Student: The target is a YdhG-like domain-containing protein from Actinomycetes.

Target sequence: MVAPESIDAYIAACADPEVAKRLQRIRETIAAEVPDPEEKIRYGMPAIMLGGRYALHFAAWKKHIGLYPVPTLPAVLEPEVAPFRREKDSVVFPHREPIPYELIGRIAAGVVAQRRAAGN

Starting nanobody, numbered sequentially along the chain: QVQLQESGGGLVQPGGSLRLSCAASGFTDDEFIDSWVRQAPGEGREWVSTIVNLDGSTYYADSVKGRFTIARDNVKNTLYLLMDSLKSDDTAVYYCARVVLSGGVRKYWGQGTQVTVSS

Co-folded model of the target and the binder:
């Protein structure tokens, strides 16, 4: 991917307008769960900073949108996340399927809570 | 211990071809993004090409599109850059890089291999 300088630029460079809409909504969904969110591009990917060095990254690829990293979440939430997990702490949403935005919000909230409990 | 090691660089005439290799060792993750990045003397790094391991999709900078091909051999754990129709502007140190997307997001760089296109 060309290395855009902002999340706005990344989304604007997306050739598929449906994917662009999904990225924008994922961005908004994550940011709503993060206190005082800071947006960046990290490693060529949109990132919402969680405080300090930690971030949730998301990116569109040819066949899917990825969310990285998603650590092990509380047992009440994990069964809902499991179908979207790939390896360890990556989560993948195929373009051919609906995006579970409400679940993404709960994922983001869970990661933020986990970071807060660990002292960031 | 993880390592990316480039090879295959050298001196070539304009219009010529080269194949660069990047051998990956010590990586345990299977979700990653591999890229070629080049740096000409006195210049910043310029992104060249990317391949996404999960779905095999490829991306190219406009300056190399149609001349360069990125590919990956998962059996040999090796990334390739096939360079055709080389021009003097392609002279640079070529680096491979990996962004690992599992076990935390992390970036690794190879040491680089010199490509010189000169008549």

Tutor: All structures and binding effects here come from computation, not measurement.

Student: After S102R, how well does the nanobody bind?

Tutor: Probably far less well than the start, which remains our reference. Ser102 in the binder's CDR3 rests against target Glu87. Arginine might seem to suit that acidic neighbour, but the variant has no reliably predicted pose, so a lack of room is only a guess.

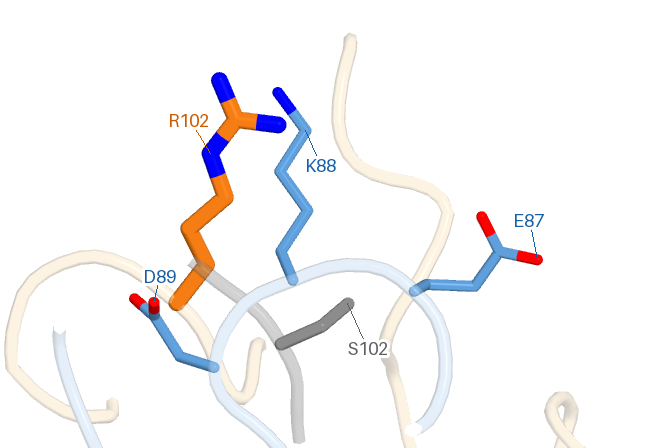
S102R near target Glu87, Lys88 and Asp89, with the old side chain gray, the new one orange and target residues blue. Throughout, dashed lines are the polar contacts of just the one model drawn; a bond that most other predictions lack is treated as absent in the text.

Student: How would you rate S57Q as a modification?

Tutor: Neutral, most likely, so it is not kept. Ser57 in CDR2 lies against target Lys62, whereas glutamine finds no steady partner. Binder Tyr59 loses its hydrogen bond to the Lys62 backbone. Meanwhile, target Glu87 gains a hydrogen bond from binder Ser102 but has the like charge of binder Glu31 nearby. These changes may roughly cancel.

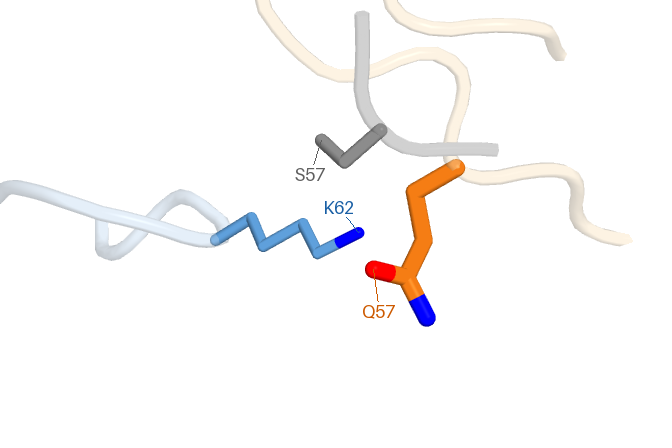
S57Q beside target Lys62.

Student: Would you expect G104D to destabilise the complex?

Tutor: No, the complex is likely stabilised, and this variant becomes the reference. Gly104 in CDR3 offers a backbone hydrogen bond to target Asp89. Aspartate instead forms a salt bridge with target Arg53 and leans on Tyr54. Pairing opposite charges where there was no side chain plausibly explains the gain, and binder Val105 also picks up target Pro69.

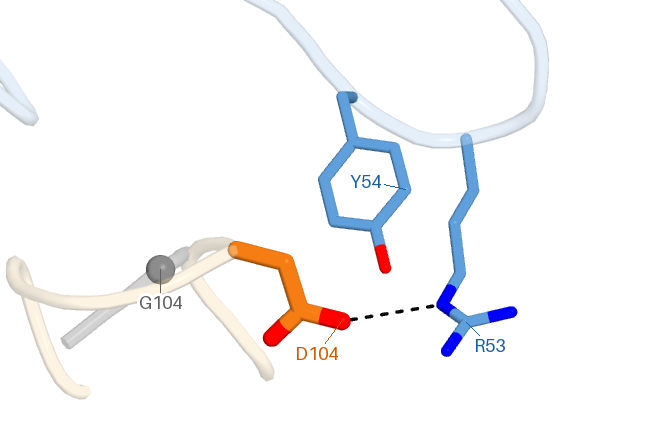
G104D with target Arg53 and Tyr54, the old binder laid onto the new pose.

Student: Does S57N favour binding or disfavour it?

Tutor: It is predicted to disfavour it strongly. Asparagine gives up serine's contact with target Lys62, and binder Asp30 and Glu31 lose their packing on target Glu87 and Ser90. Glutamine also loses Lys62 with little effect, albeit in the starting design, so that contact alone does not explain the drop.

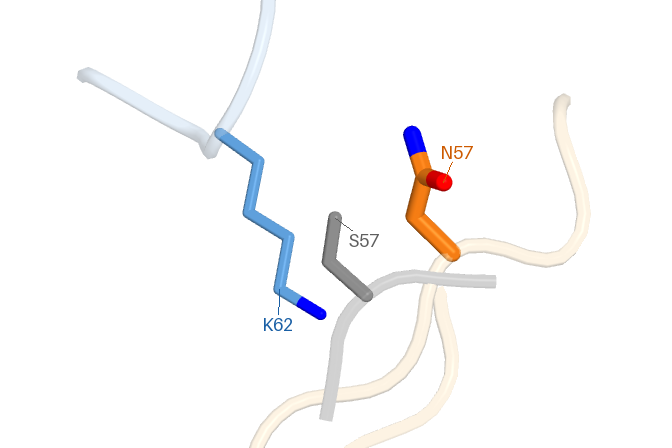
S57N beside target Lys62.

Student: Does I33R+L54H+T58W disrupt association with the target?

Tutor: Yes, predicted association is severely disrupted. In the reference, Ile33 in CDR1 sits against target Trp61, while in CDR2 Leu54 meets target Arg86 and the Thr58 backbone hydrogen-bonds to target Lys62. The variant cannot be placed with confidence. Making two hydrophobic contacts polar may hurt, but no single substitution can be blamed.

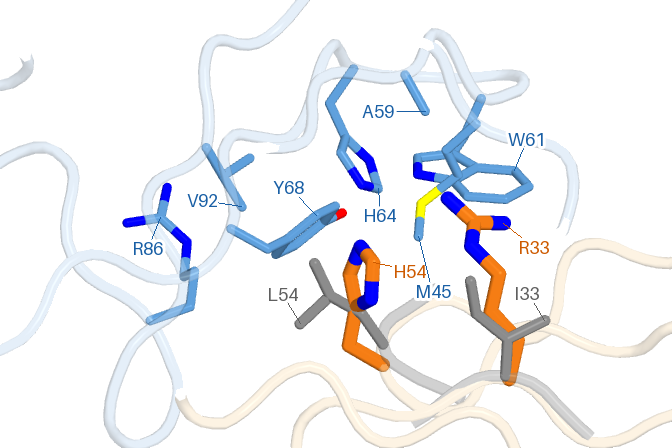
I33R and L54H laid onto the earlier pose, near target Trp61, His64, Arg86 and Val92.

Student: Does V105F compromise recognition of the target?

Tutor: Yes, recognition is expected to suffer badly. Val105 in CDR3 nestles among target Tyr43, His57, Tyr68 and Pro69, with a backbone hydrogen bond to Arg42. Phenylalanine yields no dependable pose, suggesting that its ring is too large for this pocket.

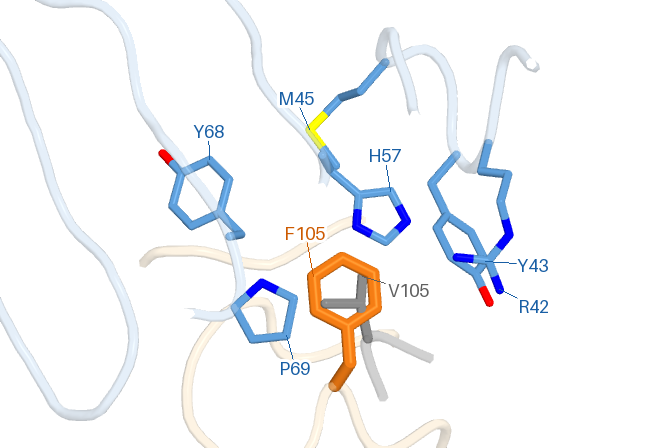
V105F among target Tyr43, His57, Tyr68 and Pro69.

Student: After S57Q+R106I+K107W, how well does it bind?

Tutor: Probably much less well. In the reference, binder Ser57 touches target Lys62, and in CDR3 Arg106 sits near the like charge of target Arg53 while Lys107 lies against target Tyr43. No trustworthy pose emerges. S57Q alone looks neutral in the starting design, which casts suspicion on the other two without separating them.

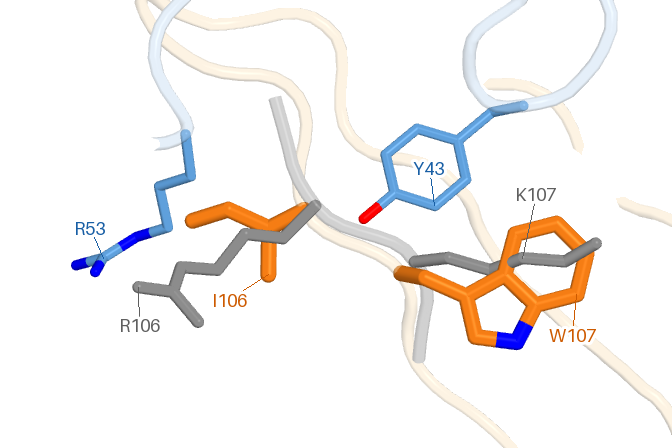
R106I and K107W laid onto the earlier pose, with target Tyr43 and Arg53.

Student: How would you rate D29F+V99P+S102F?

Tutor: Very harmful, most likely. Binder Asp29 in CDR1 only grazes target Lys88, while Val99 and Ser102 in CDR3 contact target Tyr43 and Asp89, respectively. The variant's placement is uncertain. Proline could distort the loop, or phenylalanine could crowd position 102, but their effects are entangled.

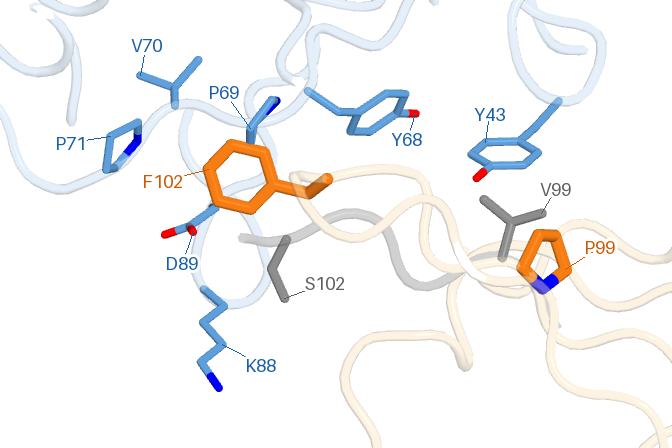
V99P and S102F laid onto the earlier pose, near target Tyr43, Tyr68, Pro69 and Asp89.

Student: Would you expect D55W to destabilise the complex?

Tutor: Yes, the complex is likely much less stable. Asp55 in CDR2 just brushes target Lys63 and His64, and tryptophan leaves no convincing pose. A small acidic residue may suit this lysine-bearing edge better than a bulky ring does.

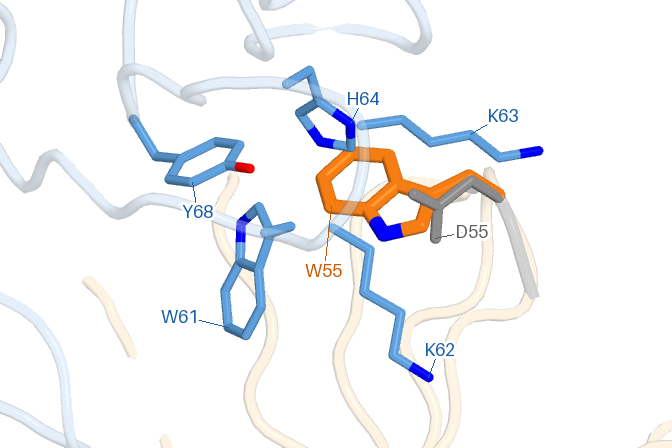
D55W laid onto the earlier pose, near target Trp61, Lys62, Lys63 and His64.

Student: Does D29F alone favour binding or disfavour it?

Tutor: It favours predicted binding, and joins G104D in the reference. Aspartate grazes target Lys88, and phenylalanine only skims Glu87 and Lys88, so the benefit may be indirect: binder Asp30 leaves the like-charged Glu87 and forms a salt bridge with Lys88. This also suggests that the earlier triple suffers from V99P, S102F or both.

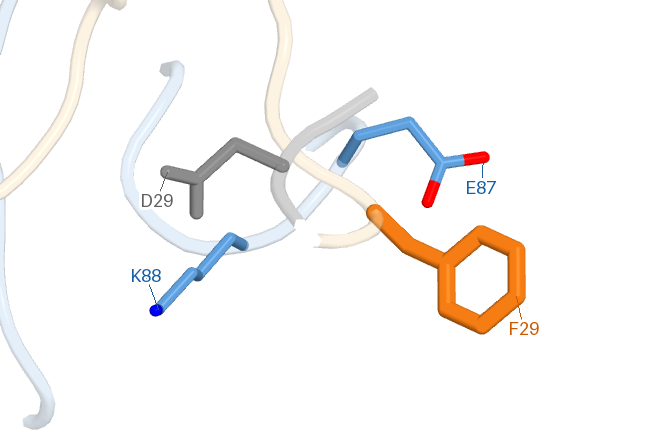
D29F beside target Glu87 and Lys88.

Student: Does V105I disrupt association?

Tutor: No, modelled association is about the same, and the reference keeps valine. Isoleucine touches the same target residues, Tyr43, His57, Tyr68 and Pro69. New contacts elsewhere, including a hydrogen bond from binder Thr28 to target Lys88, bring no clear benefit. The pocket seems to accept one extra carbon, though not a phenyl ring.

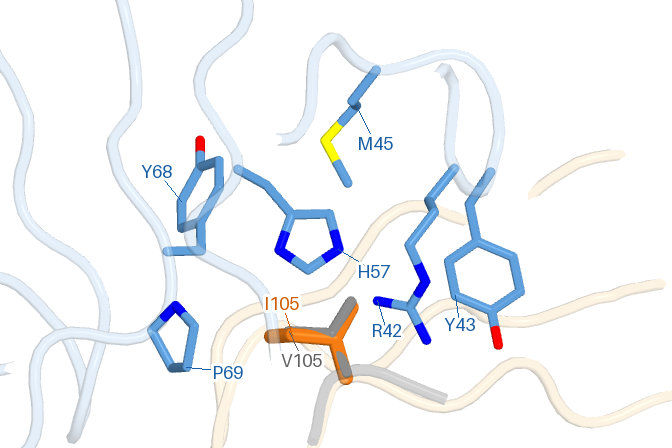
V105I among target Tyr43, His57, Tyr68 and Pro69.

Student: Does L54G compromise recognition?

Tutor: Yes, predicted recognition is heavily compromised. Binder Leu54 lies against target His64, Arg86 and Val92, and glycine holds none of them. The pose shifts, and binder Asp55 and Thr58 lose their hydrogen bonds to target His64 and Lys62. Leucine's bulk probably helps seat CDR2 as a whole.

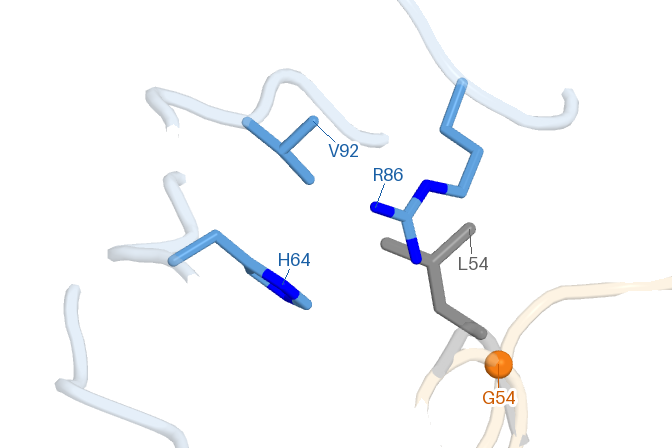
L54G with target His64, Arg86 and Val92.

Student: After G103W, how well does it bind?

Tutor: Probably far less well. Gly103 in CDR3 lightly touches target Tyr54, Pro69 and Asp89. Tryptophan reaches target Pro71 and Arg115, with backbone hydrogen bonds to Asp89 and Arg115. However, binder Ser102 comes off Asp89 and binder Asp30 loses its salt bridge. The contacts do not clearly account for so large a drop; perhaps the loop needs glycine's flexibility.

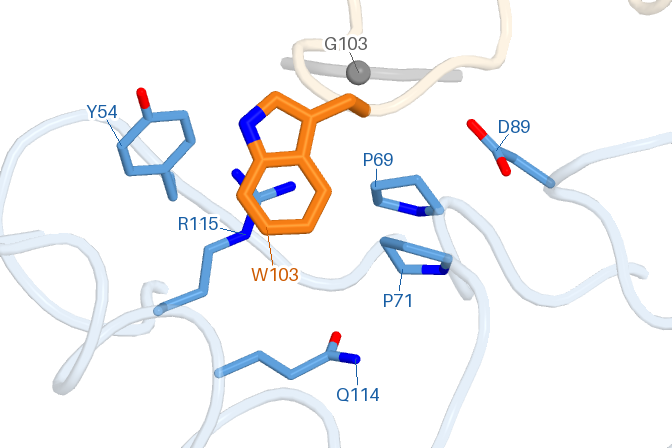
G103W near target Tyr54, Pro71, Asp89 and Arg115.

Student: How would you rate R106G?

Tutor: Harmful, most likely. It removes the binder's positive charge near target Arg53, which sounds helpful, but glycine scarcely reaches target Tyr43. Binder Asp30 also loses its salt bridge to target Lys88, and binder Asp55 its hydrogen bond to target His64. Arginine may support the binding geometry indirectly.

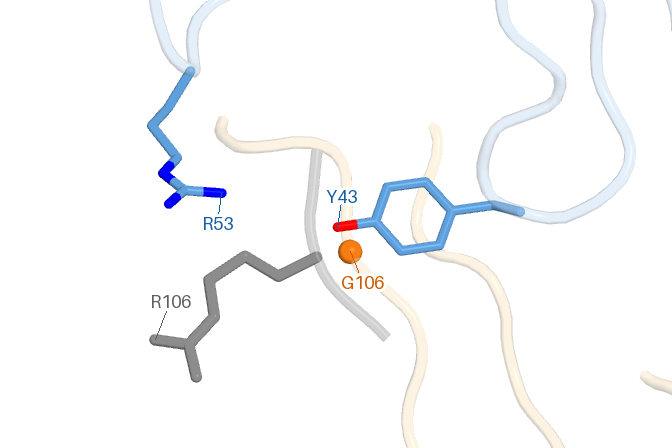
R106G with target Tyr43 and Arg53.

Student: Would you expect D30N+E31D+L101M to destabilise the complex?

Tutor: No, the complex is likely stabilised, and all three enter the reference. In CDR1, Asn30 trades the salt bridge with target Lys88 for packing on Glu87. Where Glu31 simply rests on target Ser90, the shorter Asp31 also meets Glu87 and hydrogen-bonds to Ser90 and the Asp89 backbone. In CDR3, Met101 keeps leucine's contacts with target Met45 and Tyr68, and Gly103 gains a backbone hydrogen bond to Asp89. Binder Leu54 does lose target His64 and Val92. The added hydrogen bonds may outweigh the losses, but no substitution can be credited alone.

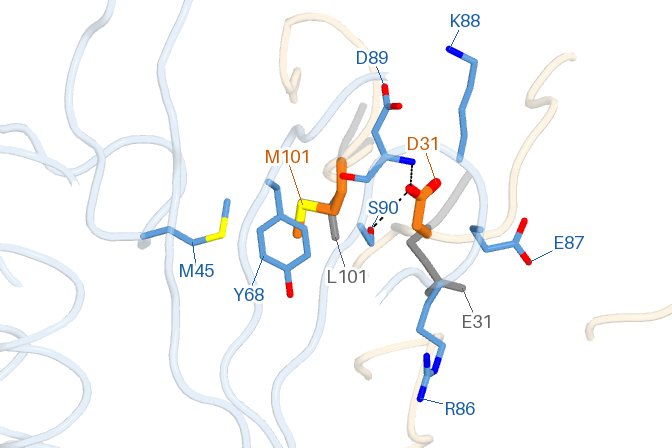
E31D and L101M with target Met45, Tyr68, Glu87, Asp89 and Ser90.

Student: Does R106L favour binding or disfavour it?

Tutor: It is predicted to disfavour it, so arginine stays. Leucine removes the like-charge pairing with target Arg53 but makes only glancing contact with Arg42 and Tyr43. Binder Val105 gains a backbone hydrogen bond to Arg42 while losing Tyr43, and binder Asn30 leaves target Glu87. With glycine and leucine both worse, arginine seems to contribute something its own contacts do not reveal.

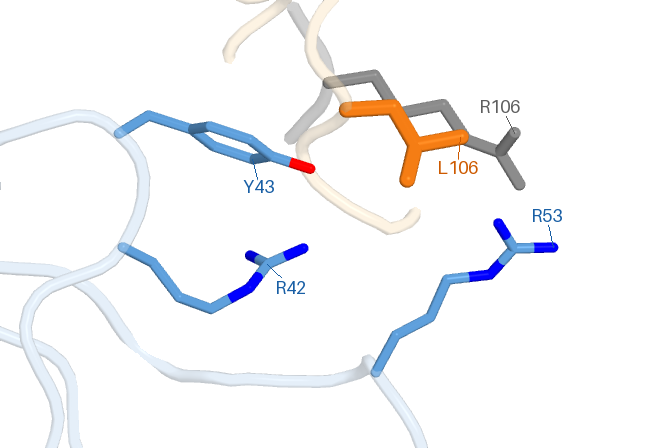
R106L with target Arg42, Tyr43 and Arg53.

Student: Which design comes out best overall?

Tutor: The one carrying D29F+D30N+E31D+L101M+G104D. It is predicted to bind far better than the start, with a confidently modelled interface.

Its sequence is: QVQLQESGGGLVQPGGSLRLSCAASGFTFNDFIDSWVRQAPGEGREWVSTIVNLDGSTYYADSVKGRFTIARDNVKNTLYLLMDSLKSDDTAVYYCARVVMSGDVRKYWGQGTQVTVSS

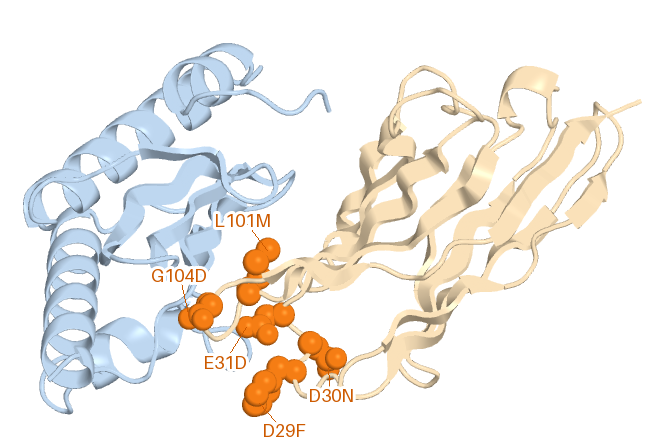
The whole final complex, with the target pale blue, the binder pale orange and side chains that differ from the start as orange spheres.

Student: What does this target want from a binder?

Tutor: In CDR3, the predictions favour valine or isoleucine at 105, in the pocket lined by target Tyr43, His57, Tyr68 and Pro69, and aspartate at 104, facing target Arg53. Around these, the best design has a hydrophobic residue at 101 against target Met45 and Tyr68, small residues at 102 and 103 beside target Asp89, and Val99 and Lys107 on target Tyr43.

In CDR1, they favour phenylalanine over aspartate at 29 and, as a set with Met101, short polar side chains at 30 and 31 along the target loop from Glu87 to Ser90. Binder Ile33, Val52 and Tyr59 cover target Trp61, while in CDR2 Leu54 meets target Arg86 and Asp55 hydrogen-bonds to target His64.

The predictions argue against large aromatic rings at binder positions 55, 103 and 105, arginine at 102, asparagine at 57 and glycine at 54. They also favour keeping binder Arg106 over glycine or leucine, despite the like charge beside it.